# Designing an antibody Fv against a Lachnospiraceae peptidoglycan binding-like domain

A proline at the start of a helix is the landmark of this site, flanked by hydrophobic side chains and acidic loops. The target is a peptidoglycan binding-like domain-containing protein from Lachnospiraceae, possibly just one domain of it.

Target: MFKVKQIQIGDEGNEVLLLEEILMARKYYSGGLDKSYGPLLDNAVRQYQKDRNGACGEVDGIVGPKTWNDLIAL

Starting Fv: VH: EVQLVESGGGLVQPGGSLRLSCAASGFTFSSYIMHWVRQAPGKGLEWVASIIVSRGKAYYADSVKGRFTISADTSKNTAYLQMNSLRAEDTAVYYCARGDPDLGYLYFDYWGQGTLVTVSS VL: DIQMTQSPSSLSASVGDRVTITCRASQSIGNYLAWYQQKPGKAPKLLIYSASTLQSGVPSRFSGSRSGTDFTLTISSLQPEDFATYYCQQVGNNFPYTFGQGTKVEIK

All structures and binding effects here are computed, and only experiments could confirm them. Binder residues are marked HC (heavy chain) or LC (light chain) and numbered sequentially along each chain; unmarked residues are the target's.

Initially, HC Tyr105, HC Leu106 and LC Phe95 surround Pro39, while HC Arg55 and HC Lys57 form salt bridges with Asp11 and Glu12. Each candidate is built on the best design so far, the incumbent.

## Candidate 1: HC I33A, HC I52L

This pair is predicted to be strongly affinity-reducing. In the incumbent, HC Ile52 rests against Ile9, and HC Ile33 grazes Ile9 and Pro39. The candidate cannot be placed reliably on the target. Shrinking one isoleucine and reshaping the other may undermine the hydrophobic fit around Ile9.

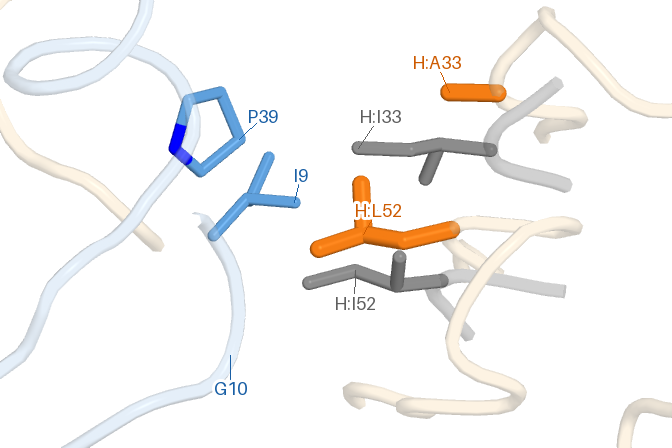
HC I52L and HC I33A near Ile9, Gly10 and Pro39, with old side chains gray, new ones orange and target residues blue. Throughout, dashed lines are the polar contacts of just the one model drawn; the text goes by what most predictions agree on, which may be fewer bonds.

## Candidate 2: HC I52P, HC L106D, LC N94A

Against the incumbent, this variant loses heavily on predicted affinity, with no dependable binding geometry. Alanine cannot reproduce LC Asn94's hydrogen bonds to Asp34 and the Ser36 and Leu40 backbone. Aspartate puts charge where HC Leu106 covered Pro39 and Leu40, and proline may distort the loop beside Ile9. Any of these could contribute.

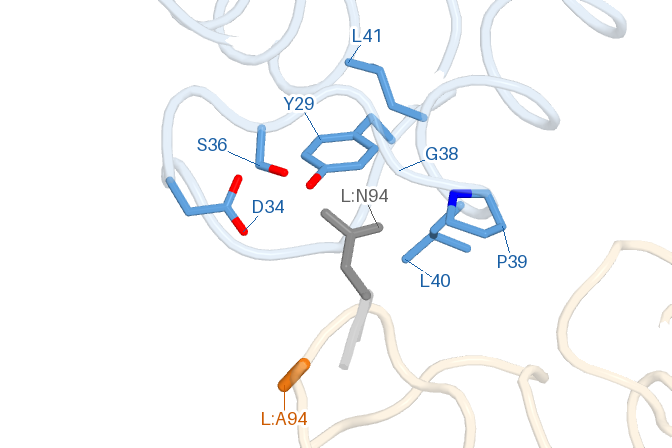
LC N94A, laid onto the earlier pose, near Asp34, Ser36 and Leu40.

## Candidate 3: HC R55P, HC L106F, LC Y97S

In the model, these mutations seem to disfavor complex formation. HC Arg55 contacts Gln8, bonds to the Ile9 backbone and pairs with Asp11, whereas proline merely brushes Ile9, a plausible source of the loss. HC Phe106 keeps the leucine's partners, while LC Ser97 gives up a faint Pro39 contact.

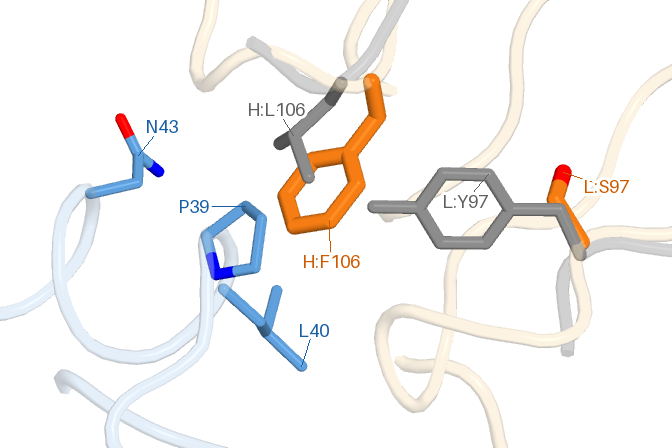
HC L106F and LC Y97S beside Pro39, Leu40 and Asn43.

## Candidate 4: HC L106F, LC G92D, LC P96L

The prediction for this trio is affinity-enhancing, and all three carry forward. HC Phe106 still covers Pro39 and Leu40. LC Asp92 skims those same residues, where glycine skimmed Ser30, Gly31 and Leu40, and LC position 96 has no stable contact either way.

The larger changes lie elsewhere. HC Lys57 gains a hydrogen bond to the Gly10 backbone, and HC Tyr105 trades Pro39 for packing against Asp42 and a bond to Arg46. LC Asn93 and LC Asn94 lose bonds to the backbone of Gly32 and Ser36, respectively. The loops may be resettling, but no single mutation can take the credit.

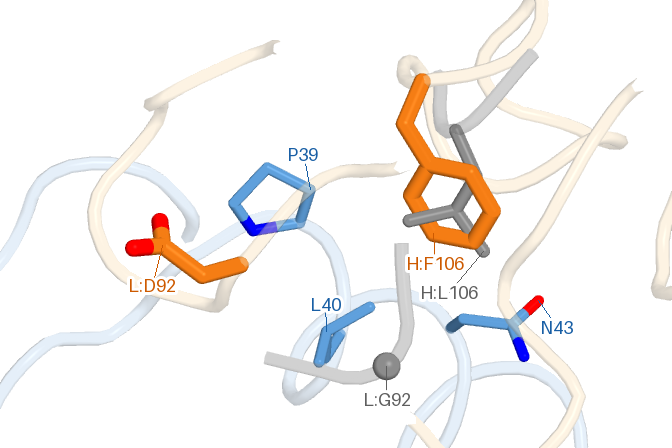
HC L106F and LC G92D beside Pro39, Leu40 and Asn43.

## Candidate 5: HC F106L, LC F95L

This variant loses to the incumbent on computed affinity. LC Phe95 spans Ile9, Tyr37, Gly38 and Pro39, but leucine reaches only Pro39. HC Leu106 exchanges Leu40 for Asn43, and HC Tyr105 loses its Arg46 bond. A broad aromatic ring probably suits the surface beneath LC position 95 better.

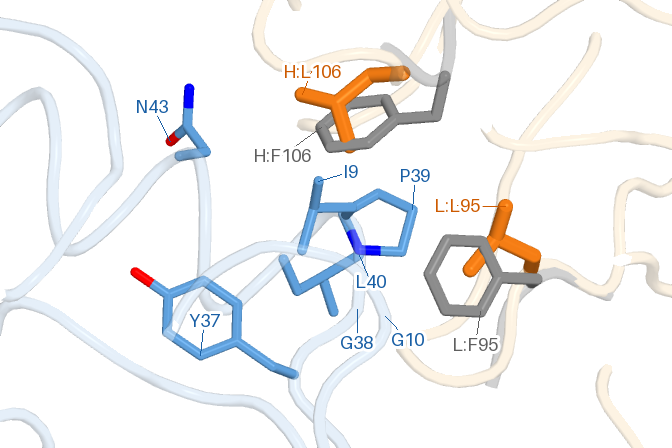
LC F95L and HC F106L with Ile9, Tyr37, Pro39 and Leu40.

## Candidate 6: HC Y105V, LC Y32L, LC N93Y

Relative to the incumbent, this set seems to strongly disfavor the modelled complex, and no trustworthy placement emerges. The incumbent's LC Asn93 now hydrogen-bonds to Glu20, Tyr29, Asp34 and the backbone of Ser36, Gly38, Leu40 and Leu41. Tyrosine is probably too bulky for that niche. The other mutations remove rings that contacted Ile9, Asp42 and Leu40.

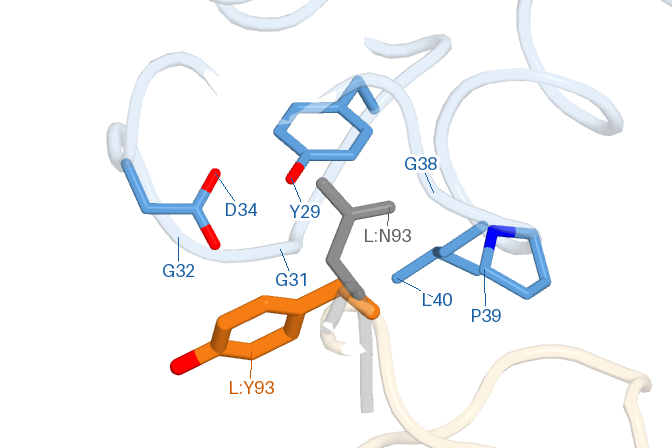
LC N93Y among Tyr29, Asp34, Gly38 and Leu40.

## Candidate 7: HC Y105N, LC Y32M, LC N93L

These mutations are computed to be sharply affinity-reducing, again without a credible pose. Leucine approximates LC Asn93 in size, but its side chain cannot hydrogen-bond. Both tyrosines are also replaced again, so losing the polar network cannot be separated from losing aromatic packing.

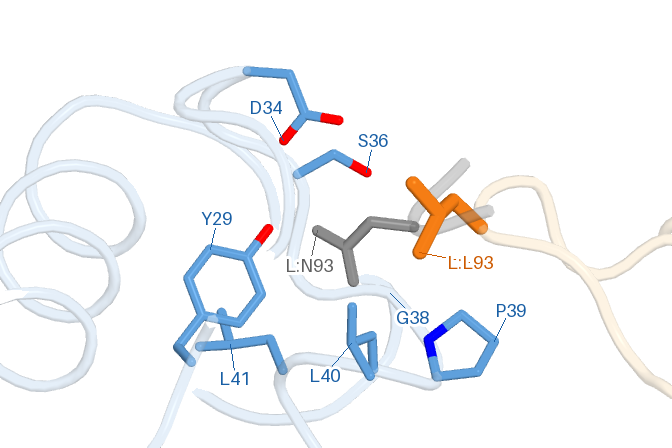
LC N93L among Tyr29, Asp34, Ser36 and Leu41.

## Candidate 8: HC F29I, HC F106L

Against the incumbent, this pair wins on predicted affinity, and both are kept. HC Leu106 holds Pro39 and Leu40 and adds Asn43. HC position 29 makes no lasting contact before or after, so any effect there is presumably indirect. The result also points toward LC F95L as the liability in candidate 5.

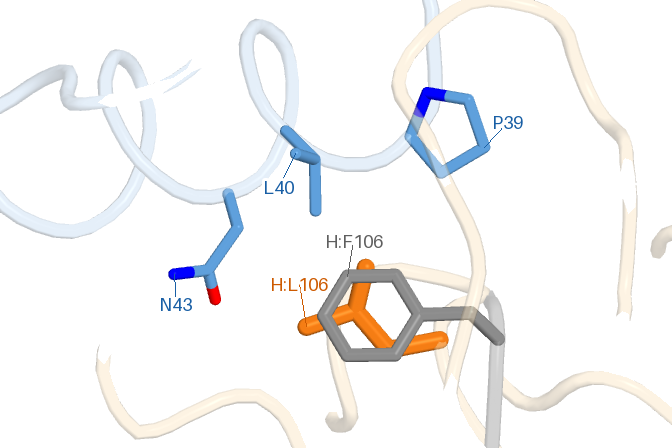
HC F106L beside Pro39, Leu40 and Asn43.

## Candidate 9: HC P101D, LC D92L

Complex formation is predicted to be much less favorable with these mutations. HC Pro101 lightly touches Arg46, and aspartate loses that contact without forming a salt bridge. LC Leu92 grazes Ser30, Gly31 and Leu40, as the original glycine did.

Despite some new packing elsewhere, HC Lys57 loses its Gly10 bond, HC Tyr105 leaves Asp42 and LC Val91 leaves Pro39. This resembles a partial reversal of candidate 4's rearrangement.

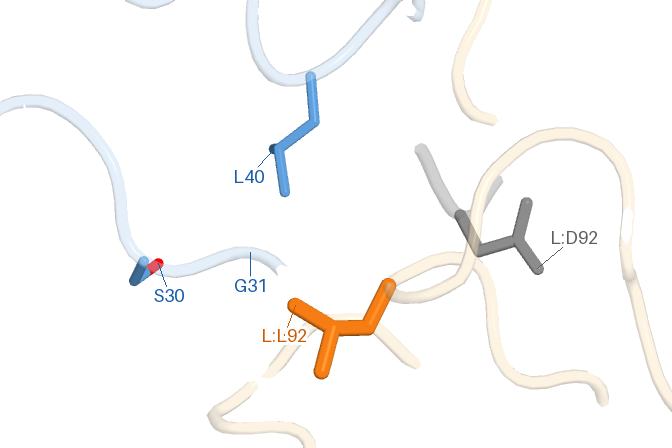
LC D92L near Ser30, Gly31 and Leu40.

## Candidate 10: HC G104L, LC D92N

The computed verdict on this pair is affinity-reducing. HC Gly104 only skims the target helix; leucine presses against Asn43 and Arg46, but HC Leu106 loses Asn43. LC Asn92 keeps the aspartate's faint contacts. Crowding in the HC loop or the lost LC charge may outweigh the added packing.

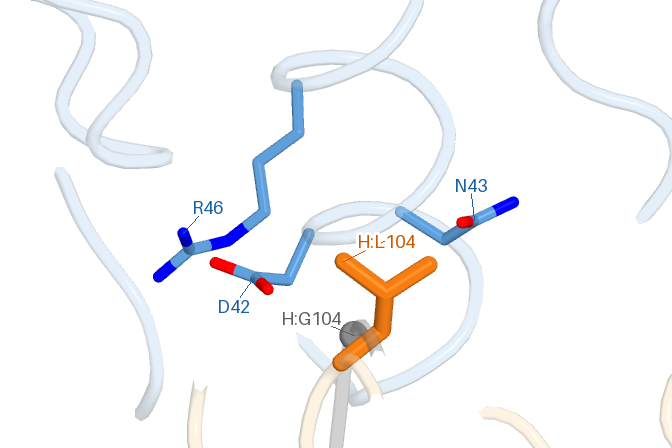
HC G104L beside Asp42, Asn43 and Arg46.

## Candidate 11: HC G104N, LC N93D

This variant falls far behind the incumbent on modelled affinity. LC Asp93 retains the asparagine's packing and several hydrogen bonds, but places negative charge beside Glu20 and Asp34, formerly bonding partners. Repulsion is a likely explanation. Meanwhile, HC Asn104 settles against Asn43, which HC Leu106 again loses.

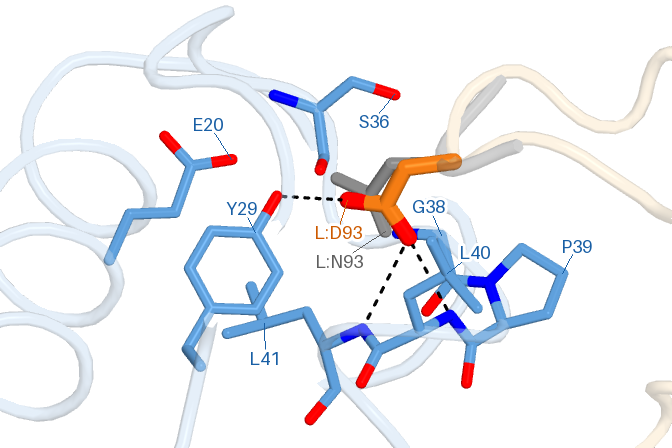
LC N93D among Glu20, Tyr29, Ser36 and Leu40.

## Candidate 12: HC G99T, HC L106F

Relative to the incumbent, this pair seems to favor complex formation in the model, and both carry forward. HC Phe106 contacts Pro39, Leu40 and Asn43 just as leucine did, and HC position 99 has no persistent target contact either way. The contacts do not explain the gain, though threonine might steady the loop.

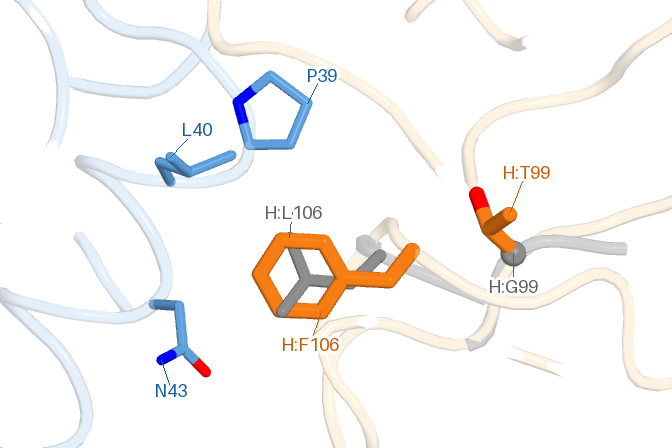
HC L106F and HC G99T with Pro39, Leu40 and Asn43.

## Candidate 13: HC I33V, HC Y59Q, LC D92N

This combination is expected to be affinity-reducing. HC position 33 stays disengaged, and HC Gln59 loses the tyrosine's light touch on Gly10. LC Asn92 still brushes Pro39 and Leu40, but neighboring LC Asn93 loses the bond from its own backbone to Ser36. LC Asp92 may therefore help position the loop.

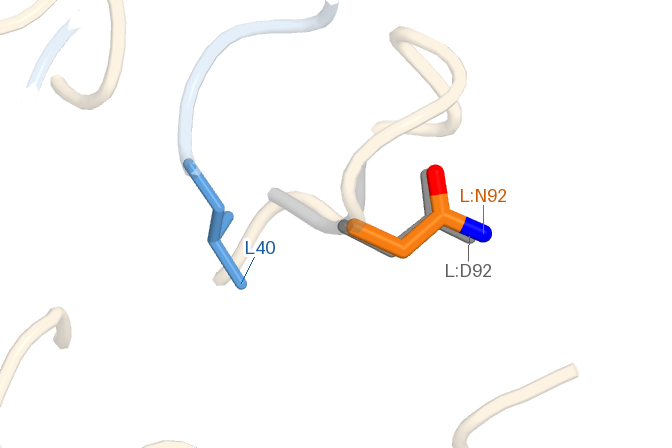
LC D92N beside Leu40.

## Candidate 14: HC R55I, LC N94I, LC Y97M

Against the incumbent, this trio loses badly on predicted affinity and yields no reliable complex. Isoleucine can replace neither HC Arg55's salt bridge to Asp11 nor LC Asn94's hydrogen bonds to Asp34 and Ser36. Those losses plausibly matter more than LC Tyr97's marginal contact with Pro39.

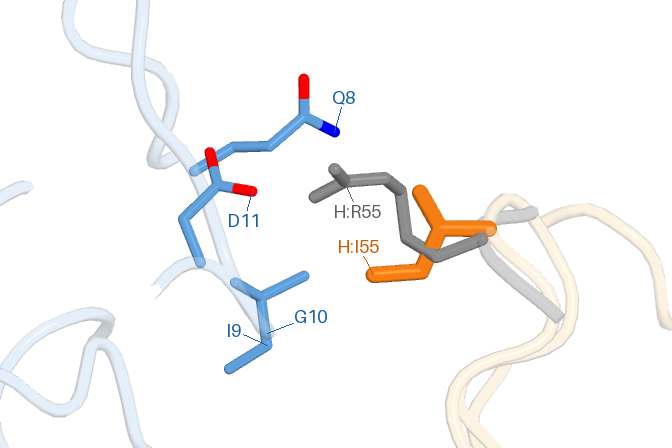
HC R55I, laid onto the earlier pose, near Gln8, Ile9, Gly10 and Asp11.

## Candidate 15: HC F106L, LC N93E, LC F95L

These mutations seem to weigh heavily against the computed complex. LC Glu93, longer than asparagine and charged, keeps the Tyr29 bond but loses those to Asp34 and Ser36. LC Asn94 loses the same two partners, suggesting a wider disturbance. LC Leu95 again reaches only Pro39, and HC Leu106 lets go of Leu40.

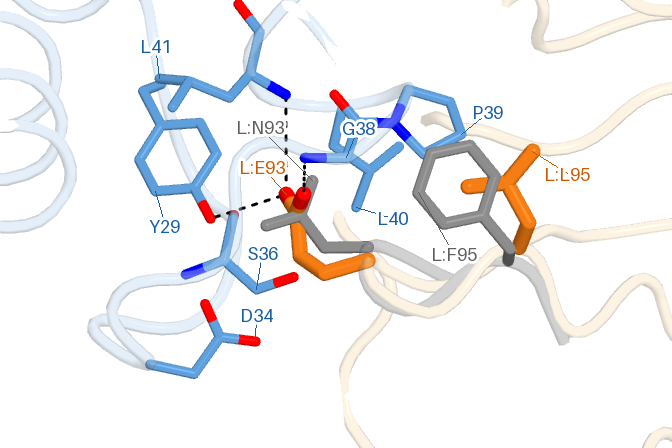
LC N93E and LC F95L near Tyr29, Asp34, Ser36 and Pro39.

## Candidate 16: HC P101Q, LC N93Q

The prediction for this pair is strongly affinity-reducing. HC Gln101 grazes Arg46 as proline did. LC Gln93 preserves the amide, yet loses hydrogen bonds to Asp34 and the Gly38 backbone, while LC Asn94 also loses Asp34. Even one extra methylene appears to spoil the geometry.

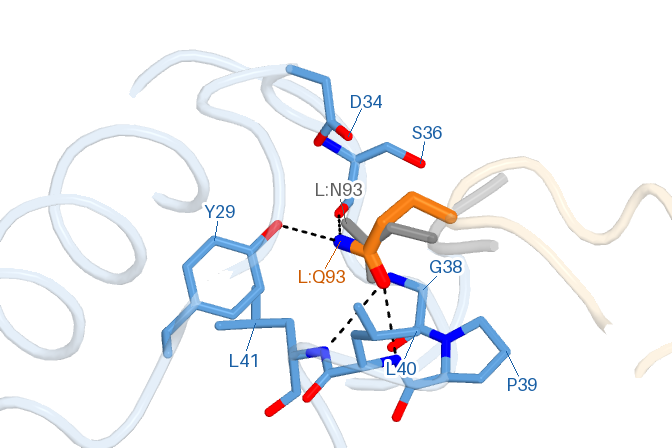
LC N93Q among Tyr29, Asp34, Ser36 and Gly38.

## The final design and what this target wants

Candidate 12 is the overall best and is predicted to bind far better than the start. It carries HC F29I, HC G99T, HC L106F, LC G92D and LC P96L.

Final Fv: VH: EVQLVESGGGLVQPGGSLRLSCAASGFTISSYIMHWVRQAPGKGLEWVASIIVSRGKAYYADSVKGRFTISADTSKNTAYLQMNSLRAEDTAVYYCARTDPDLGYFYFDYWGQGTLVTVSS VL: DIQMTQSPSSLSASVGDRVTITCRASQSIGNYLAWYQQKPGKAPKLLIYSASTLQSGVPSRFSGSRSGTDFTLTISSLQPEDFATYYCQQVDNNFLYTFGQGTKVEIK

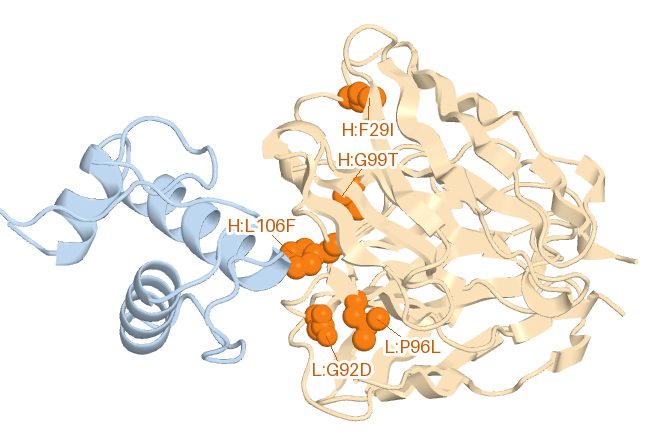
The final complex, with the target pale blue, the binder pale orange and side chains that differ from the start as orange spheres.

The predictions favor a short, neutral amide at LC position 93, bonding to Tyr29, Asp34 and the backbone at the start of the helix, with LC Asn94 alongside. Around Pro39 and Ile9, they favor hydrophobic cover from LC Phe95, LC Val91, HC Ile52 and HC Tyr105. HC position 106 takes leucine or phenylalanine depending on context, and LC Tyr32 bonds to nearby Asn43. Asp11 and Glu12 call for positive partners, here HC Arg55 and HC Lys57.

The predictions also favor keeping LC Asp92 and HC Gly104, despite their slight contacts. They argue against acidic, longer or hydrophobic residues at LC position 93, leucine at LC position 95, and removing the charge at HC position 55. Because every candidate combines mutations, each of these preferences remains an inference.